Interviewer: What is the target?

Designer: It is phosphopantetheine adenylyltransferase from a Chlamydiota bacterium, an enzyme of coenzyme A synthesis.

Interviewer: The starting binder is a 72-residue minibinder.

Target sequence: MTMFKGLYAGTFDPPTLGHIEIIKRAAALFEILIVGIGENIEKRNSILTLEERIEALKKETASFSNIEIFSFTGLVTDFAKSQGVSTLIRGLRSEGDMEYEMQMANANHKIGNIETLFLMARDSTSQISSSLIRELSSHGAPLKDYIPSHLEEILHRRTKGTK

Starting binder sequence: MSELAKRIQEAAKKLGVHAMVVDGKIIPFDLESFPNFEVEEGDNYIIIKTKNRELKLKLDKDGELKIQLEKR

A model of the two together, with the target as the first chain:
């Protein structure tokens, strides 16, 4: 019996409430949802440790029994193959993003024989990227509407004085 | 398309599912798009067939959408 698995990948530095909302919807669609944390080999720019990112994601998804969280390096398509995954999940903010995302989906299919499922973002918090959140944090902006609350102080402290 | 296809479209909308790209073709999960494909219907699922893939859209016992992708 084949386990049907989806993969939602990102750096999650930090994980956002938008990421978590998508994860929860994706988990309903598949027998197993894998959340893949991509690591850059040149890791000097990370704000959160890998362990902090994993813990935050586990905490926010604890009510689900079918979510598995792993880190990986290298191509997302190689990681998907290693996990027996045939479906990548992407969030869309608008249908206008579709042409770019179609090009990425076709590339991932060609490179790794992986198909792509698109979920629409539901609200404005789902539209805020981790990079924008790090920028807001460096200016001391409130983050509670965008990230798990326990991360706010950590982000403010670690982004102080950065460029 | 059938009552089942309507229920699948509604379940997909509930989860915000927009579309899936399979074999380089965009497959929107709606009634207007399904007739554009080779479709097989079972009692609680439809299968959309492309050149190399079978995309199965199934409703579980609670009426929730499940997605399976298999090699053809």
């Amino acid at each position: 019996m084949t386990m049907f698995k989806g993969l939602y990948a990102g750096t999650f530095d930090p994980p956002t409430l938008g990421h978590i909302e998508i994860i929860k919807r994706a988990a309903a669609l598949f027998e197993i949802l894998i959340v893949g944390i991509g690591e850059n080999i040149e890791k000097r720019n990370s704000i959160l440790t890998l362990e902090e990112r994993i813990e935050a994601l586990k905490k926010e998804t604890a009510s689900f029994s079918n979510i598995e969280i792993f880190s990986f390096t290298g191509l997302v398509t190689d990681f998907a193959k290693s996990q027996g995954v045939s479906t990548l999940i992407r969030g869309l903010r608008s249908e206008g993003d579709m042409e770019y995302e179609m090009q990425m989906a076709n590339a991932n299919h060609k490179i790794g024989n992986i198909e792509t499922l698109f979920l629409m973002a539901r609200d404005s918090t789902s539209q805020i990227s981790s990079s924008l959140i790090r920028e807001l944090s460096s200016h001391g902006a409130p983050l509670k509407d965008y990230i798990p609350s326990h991360l706010e102080e950590i982000l403010h402290r670690r982004t102080k004085g950065t460029k | 398309m059938s009552e089942l296809a309507k229920r699948i479209q509604e379940a997909a909308k509930k989860l915000g599912v927009h579309a899936m790209v399979v074999d380089g073709k965009i497959i929107p999960f709606d009634l207007e798009s399904f007739p554009n494909f080779e479709v097989e219907e079972g009692d609680n699922y439809i299968i959309i067939k492309t050149k190399n893939r079978e995309l199965k859209l199934k409703l579980d016992k609670d009426g929730e959408l499940k997605i399976q992708l298999e090699k053809r």

Where does it sit?

Designer: Its first strand pairs with the target strand around Thr116 and Phe118. Flanking that are a target helix carrying Leu29 and another carrying Met102, Ala105 and Asn106. All structures and binding effects here are computed, not measured.

Interviewer: What does the binder mutation Leu65Phe do?

Designer: Predicted affinity falls. Both side chains touch the target's Leu29, but with phenylalanine, binder Ile67 loses its backbone hydrogen bond and side-chain contact with Leu29, and binder Gln68 leaves target Phe4. The larger ring may displace this sixth strand.

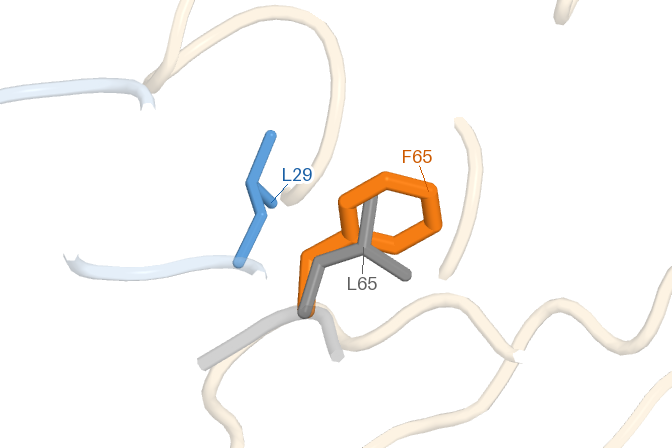
Leu65Phe beside target Leu29, with the old side chain gray, the new one orange and target residues blue. Here and below, any dashes link polar atoms that lie close in one sampled model; the discussion ignores those that don't recur across predictions.

Interviewer: And Glu70Asp, farther along that strand?

Designer: Predicted affinity is essentially unchanged. The shorter acid trades contact with target Phe4 for contact with Met3, apparently an even exchange. The starting design remains the running best.

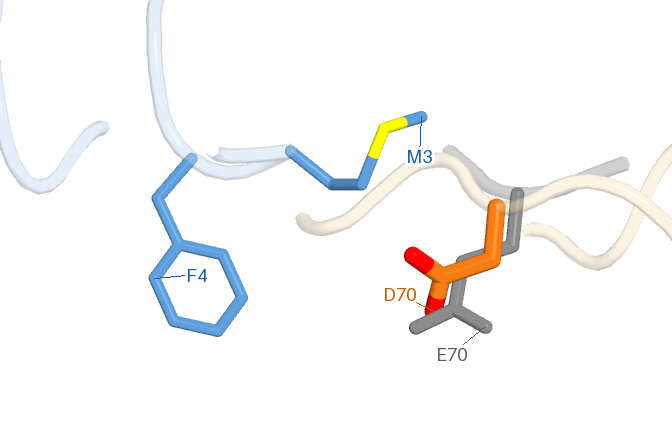
Glu70Asp with target Met3 and Phe4.

Interviewer: What about His18Asn, in the first strand?

Designer: It is computed to be strongly unfavorable. Histidine lies against the target's Leu92, Glu95, Phe118 and Met120. Asparagine keeps only the backbone hydrogen bond to Phe118, so a small polar side chain probably leaves this largely hydrophobic patch uncovered.

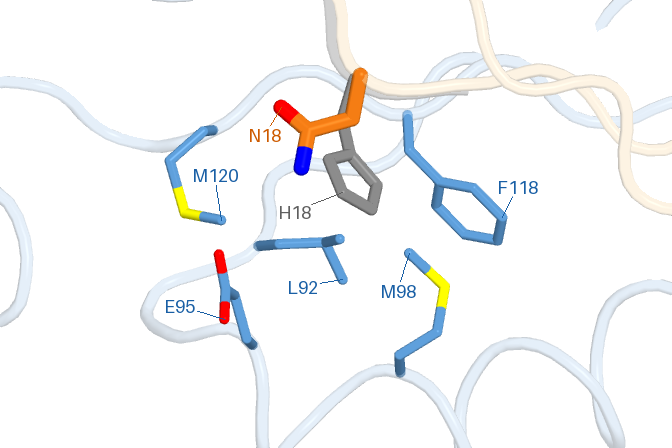
His18Asn with target Leu92, Glu95, Phe118 and Met120.

Interviewer: How does Asp23Pro fare?

Designer: Predicted affinity falls sharply. This loop aspartate makes a backbone hydrogen bond to target Glu115, despite their like charges. Proline lacks a backbone NH and restricts the loop, either of which could matter, but the complex cannot be placed reliably, so its contacts are unknown.

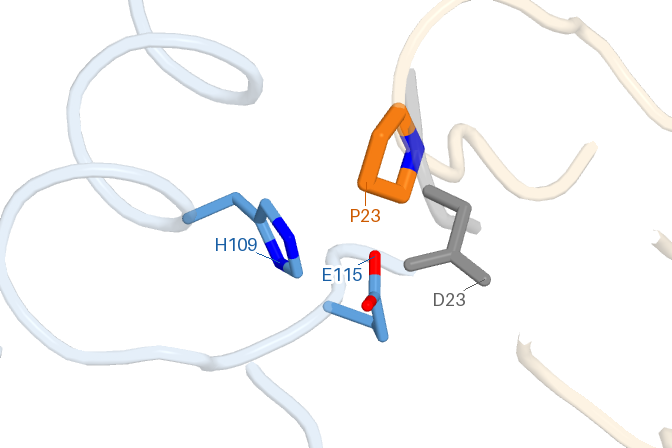
Asp23Pro with target His109 and Glu115.

Interviewer: What happens with Val21Lys?

Designer: This design is expected to be a weaker binder. In the first strand, valine touches target Met102, Ala105 and Phe118. Lysine keeps Met102 and the backbone bond to Thr116 and gains a hydrogen bond to Asn106, but gives up Ala105 and Phe118. Binder Ile26 also leaves target Met98. One new hydrogen bond seems poor payment for putting a charge on a greasy surface.

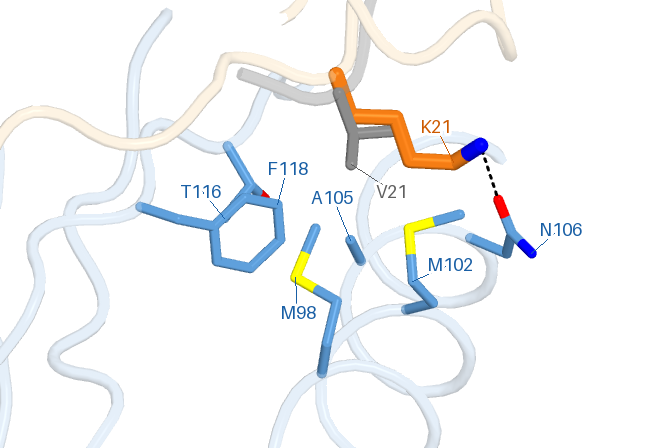
Val21Lys with target Met102, Ala105, Asn106 and Phe118.

Interviewer: Back in the loop, what of Asp23Thr?

Designer: Predicted affinity decreases greatly. Threonine keeps the backbone bond to target Glu115 and removes the like charge, while binder Phe29 loses contact with target Leu117. Those changes hardly explain so large a drop; perhaps aspartate helps shape the loop.

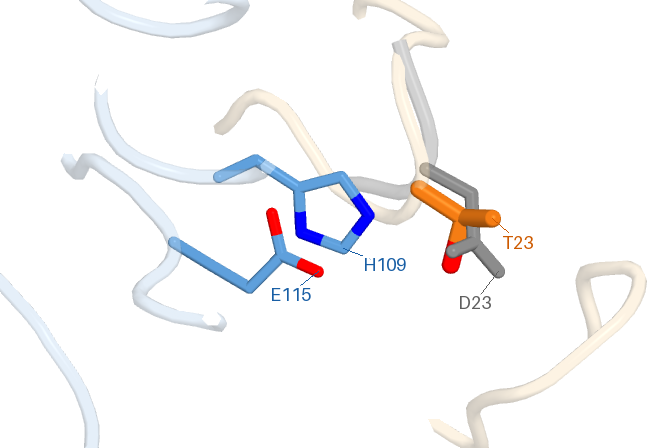
Asp23Thr with target His109 and Glu115.

Interviewer: And next door, Val22Tyr?

Designer: The mutation is computed to be highly unfavorable. Valine, in the first strand, only grazes target Glu115, and the tyrosine design has no dependable bound arrangement. The ring may not fit, though there are no contacts to confirm that.

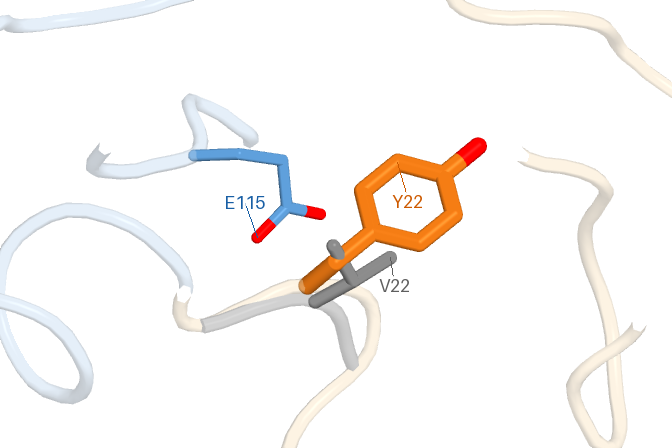
Val22Tyr beside target Glu115.

Interviewer: What does Asp23Ser give?

Designer: Predicted affinity decreases. Like threonine, serine keeps the backbone bond to target Glu115, and binder Phe29 leaves target Leu117. Every neutral replacement tried here does worse than aspartate, so nearby like charges need not signal a flaw.

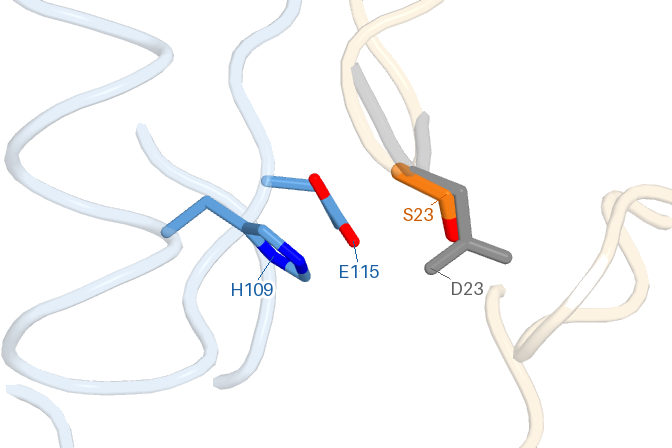
Asp23Ser with target His109 and Glu115.

Interviewer: How about Arg53Tyr, in the fifth strand?

Designer: A weaker binder is expected. Arginine forms a salt bridge with target Glu115 and hydrogen bonds to both the side chain and backbone of Asn113. Tyrosine keeps the side-chain bond and rests against Glu115, but losing the charge pair and the other bond probably accounts for the decline.

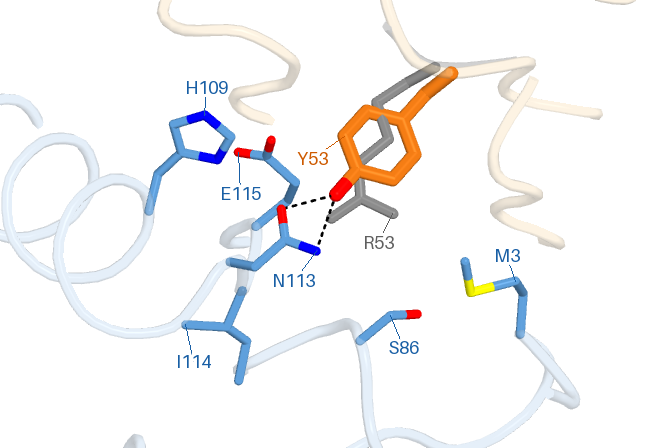
Arg53Tyr with target Asn113 and Glu115.

Interviewer: And Leu69Tyr, in the sixth?

Designer: Predicted affinity falls steeply. Leucine touches target Ser86 and Glu115. Tyrosine adds hydrogen bonds to both their backbones and reaches Thr87. However, binder His18, Met20 and Phe29 lose target Leu92, Thr87 and Leu117, respectively. Accommodating the ring seems to disturb the wider interface.

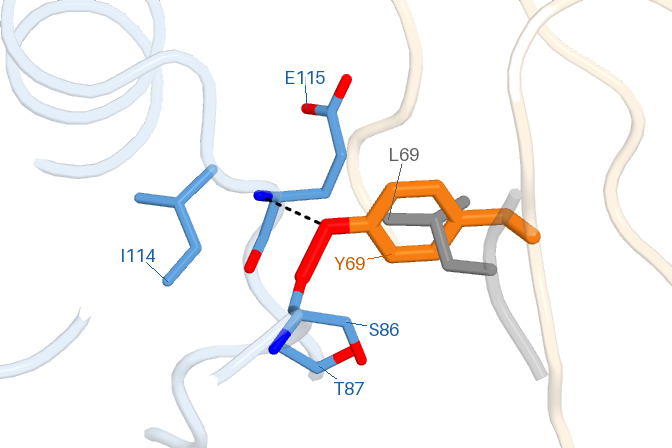
Leu69Tyr with target Ser86, Thr87 and Glu115.

Interviewer: What is the result of His18Leu?

Designer: Predicted affinity holds about level, so the starting design is still the running best. Leucine keeps the backbone bond and touches target Phe118 and Met120, though it loses Leu92 and Glu95, and binder Ile26 leaves target Met98. Set beside asparagine, this suggests that covering Phe118 and Met120 is what counts.

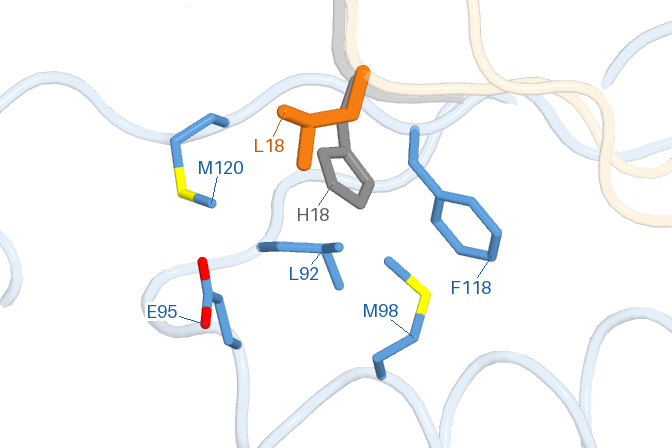
His18Leu with target Leu92, Glu95, Phe118 and Met120.

Interviewer: What about Val21Met?

Designer: Predicted affinity rises, and this design becomes the running best. Methionine keeps target Met102, Ala105 and the backbone bond to Thr116, and exchanges Phe118 for Asn106, while binder Phe29 loses target Leu117. A long, flexible side chain plausibly fits along this helix, and unlike lysine it brings no charge.

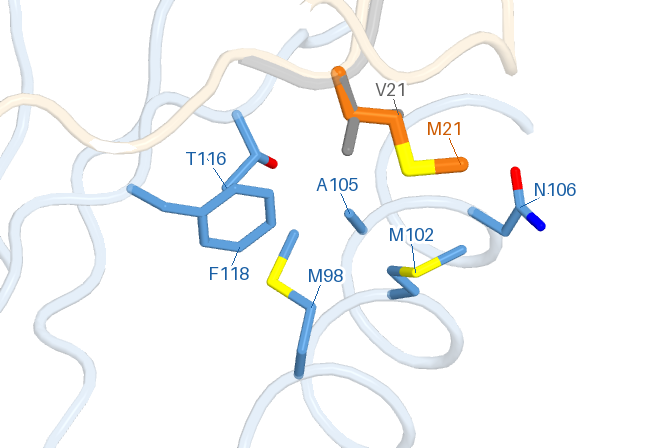
Val21Met with target Met102, Ala105, Asn106 and Phe118.

Interviewer: With Met21 in place, what does Leu65Gln do?

Designer: It is computed to be unfavorable. Glutamine still touches target Leu29, so the contacts alone don't explain it. A polar amide is probably a poorer partner for that leucine. Together with the phenylalanine result, this suggests that both size and hydrophobicity matter here.

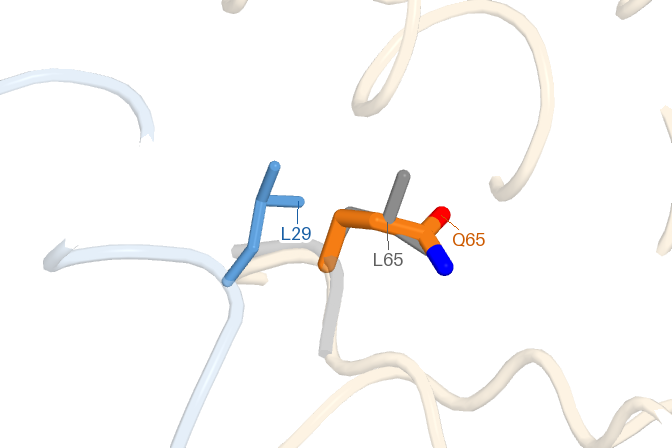
Leu65Gln beside target Leu29.

Interviewer: And Ile67Phe, on the same strand?

Designer: This design is expected to be a much weaker binder. Isoleucine touches target Leu29, Phe30 and Leu117 and makes a backbone hydrogen bond with Leu29. Phenylalanine gains Phe4 but loses Phe30 and that bond, and binder Leu15 leaves target Ala28. The ring likely pushes the strand away.

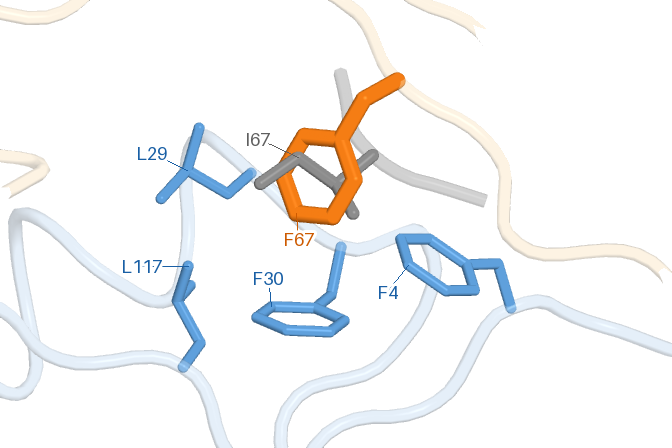
Ile67Phe with target Phe4, Leu29, Phe30 and Leu117.

Interviewer: How does Ile26Met turn out?

Designer: Predicted affinity stays much the same, and the mutation is not kept. In the running best, this second-strand isoleucine touches target Met102, and methionine adds Phe118. Binder Met21 shifts from target Asn106 to Phe118, and binder Phe29 regains target Leu117. Either hydrophobic side chain appears adequate.

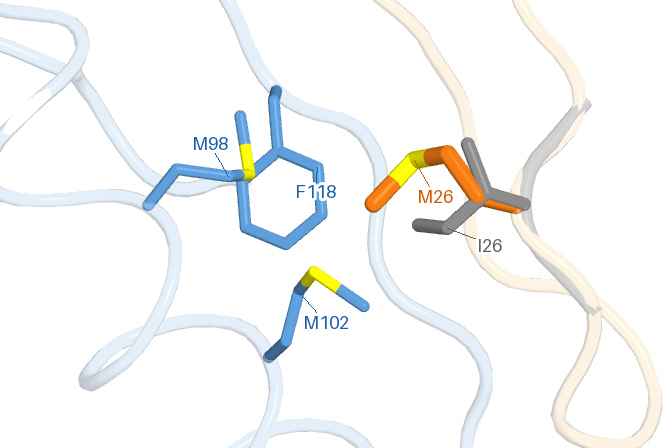
Ile26Met with target Met98, Met102 and Phe118.

Interviewer: What happens with Met21His?

Designer: Predicted affinity decreases. Histidine keeps target Ala105, Asn106 and the backbone bond to Thr116, adds His109 and Phe118, and hydrogen bonds to Glu115. But it loses Met102, and binder Val22 leaves target Glu115. As with lysine, a polar side chain seems to suit this spot less than a nonpolar one.

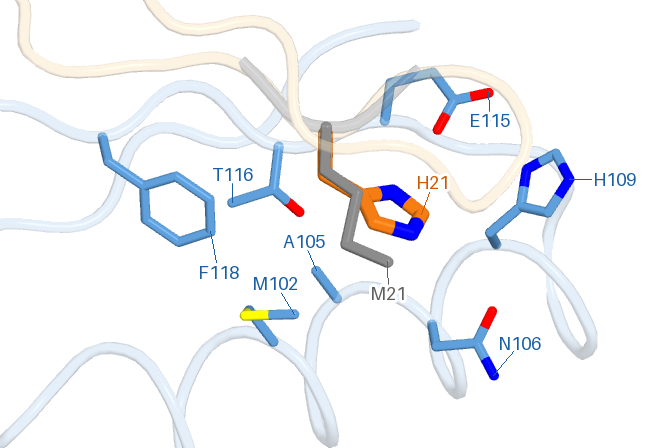
Met21His with target Met102, Ala105, Asn106, His109, Glu115 and Phe118.

Interviewer: And Glu70Leu?

Designer: Predicted affinity increases, making this the running best. Leucine touches target Phe4 as glutamate does, and binder Phe29 regains target Leu117. Swapping one acid for another makes little difference here, so the gain plausibly comes from giving the aromatic ring a hydrophobic partner.

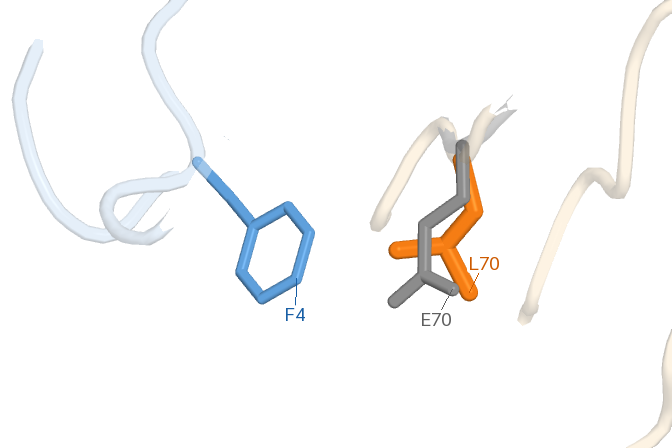
Glu70Leu beside target Phe4.

Interviewer: Which design is best overall?

Designer: The one carrying Val21Met/Glu70Leu. It is expected to be a much stronger binder than the starting design, and its interface is predicted with confidence.

Final binder sequence: MSELAKRIQEAAKKLGVHAMMVDGKIIPFDLESFPNFEVEEGDNYIIIKTKNRELKLKLDKDGELKIQLLKR

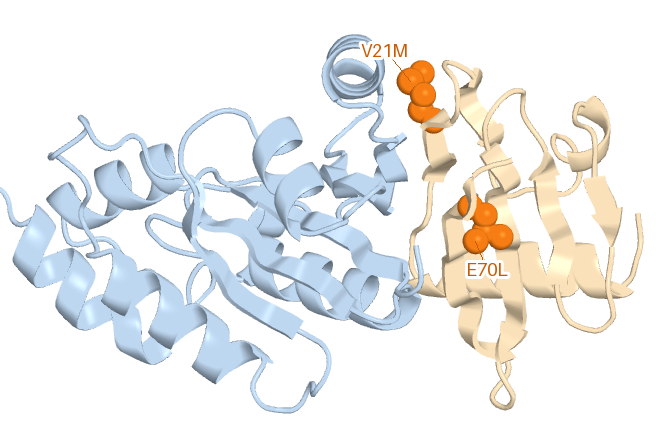
The final complex, with the target pale blue, the binder pale orange and the Val21Met/Glu70Leu side chains as orange spheres.

Interviewer: So what does this target want from a binder?

Designer: The predictions favor a strand that pairs with target Thr116 and Phe118, with hydrophobic cover on either side. At binder position 18, they favor histidine or leucine over target Phe118 and Met120. At 21, methionine does best against target Met102, Ala105 and Asn106, and 26 accepts isoleucine or methionine.

Along the binder's sixth strand, they favor aliphatic side chains: Leu65 and Ile67 against target Leu29, Leu69 beside target Ser86, and Leu70 against target Phe4. Near target Glu115, they favor keeping the binder's Arg53 salt bridge and its loop Asp23.

They disfavor aromatic rings at binder positions 22, 53, 65, 67 and 69, asparagine at 18, and polar replacements at 21 and 65. In these models, a new hydrogen bond does not pay when it comes at the cost of the surrounding packing.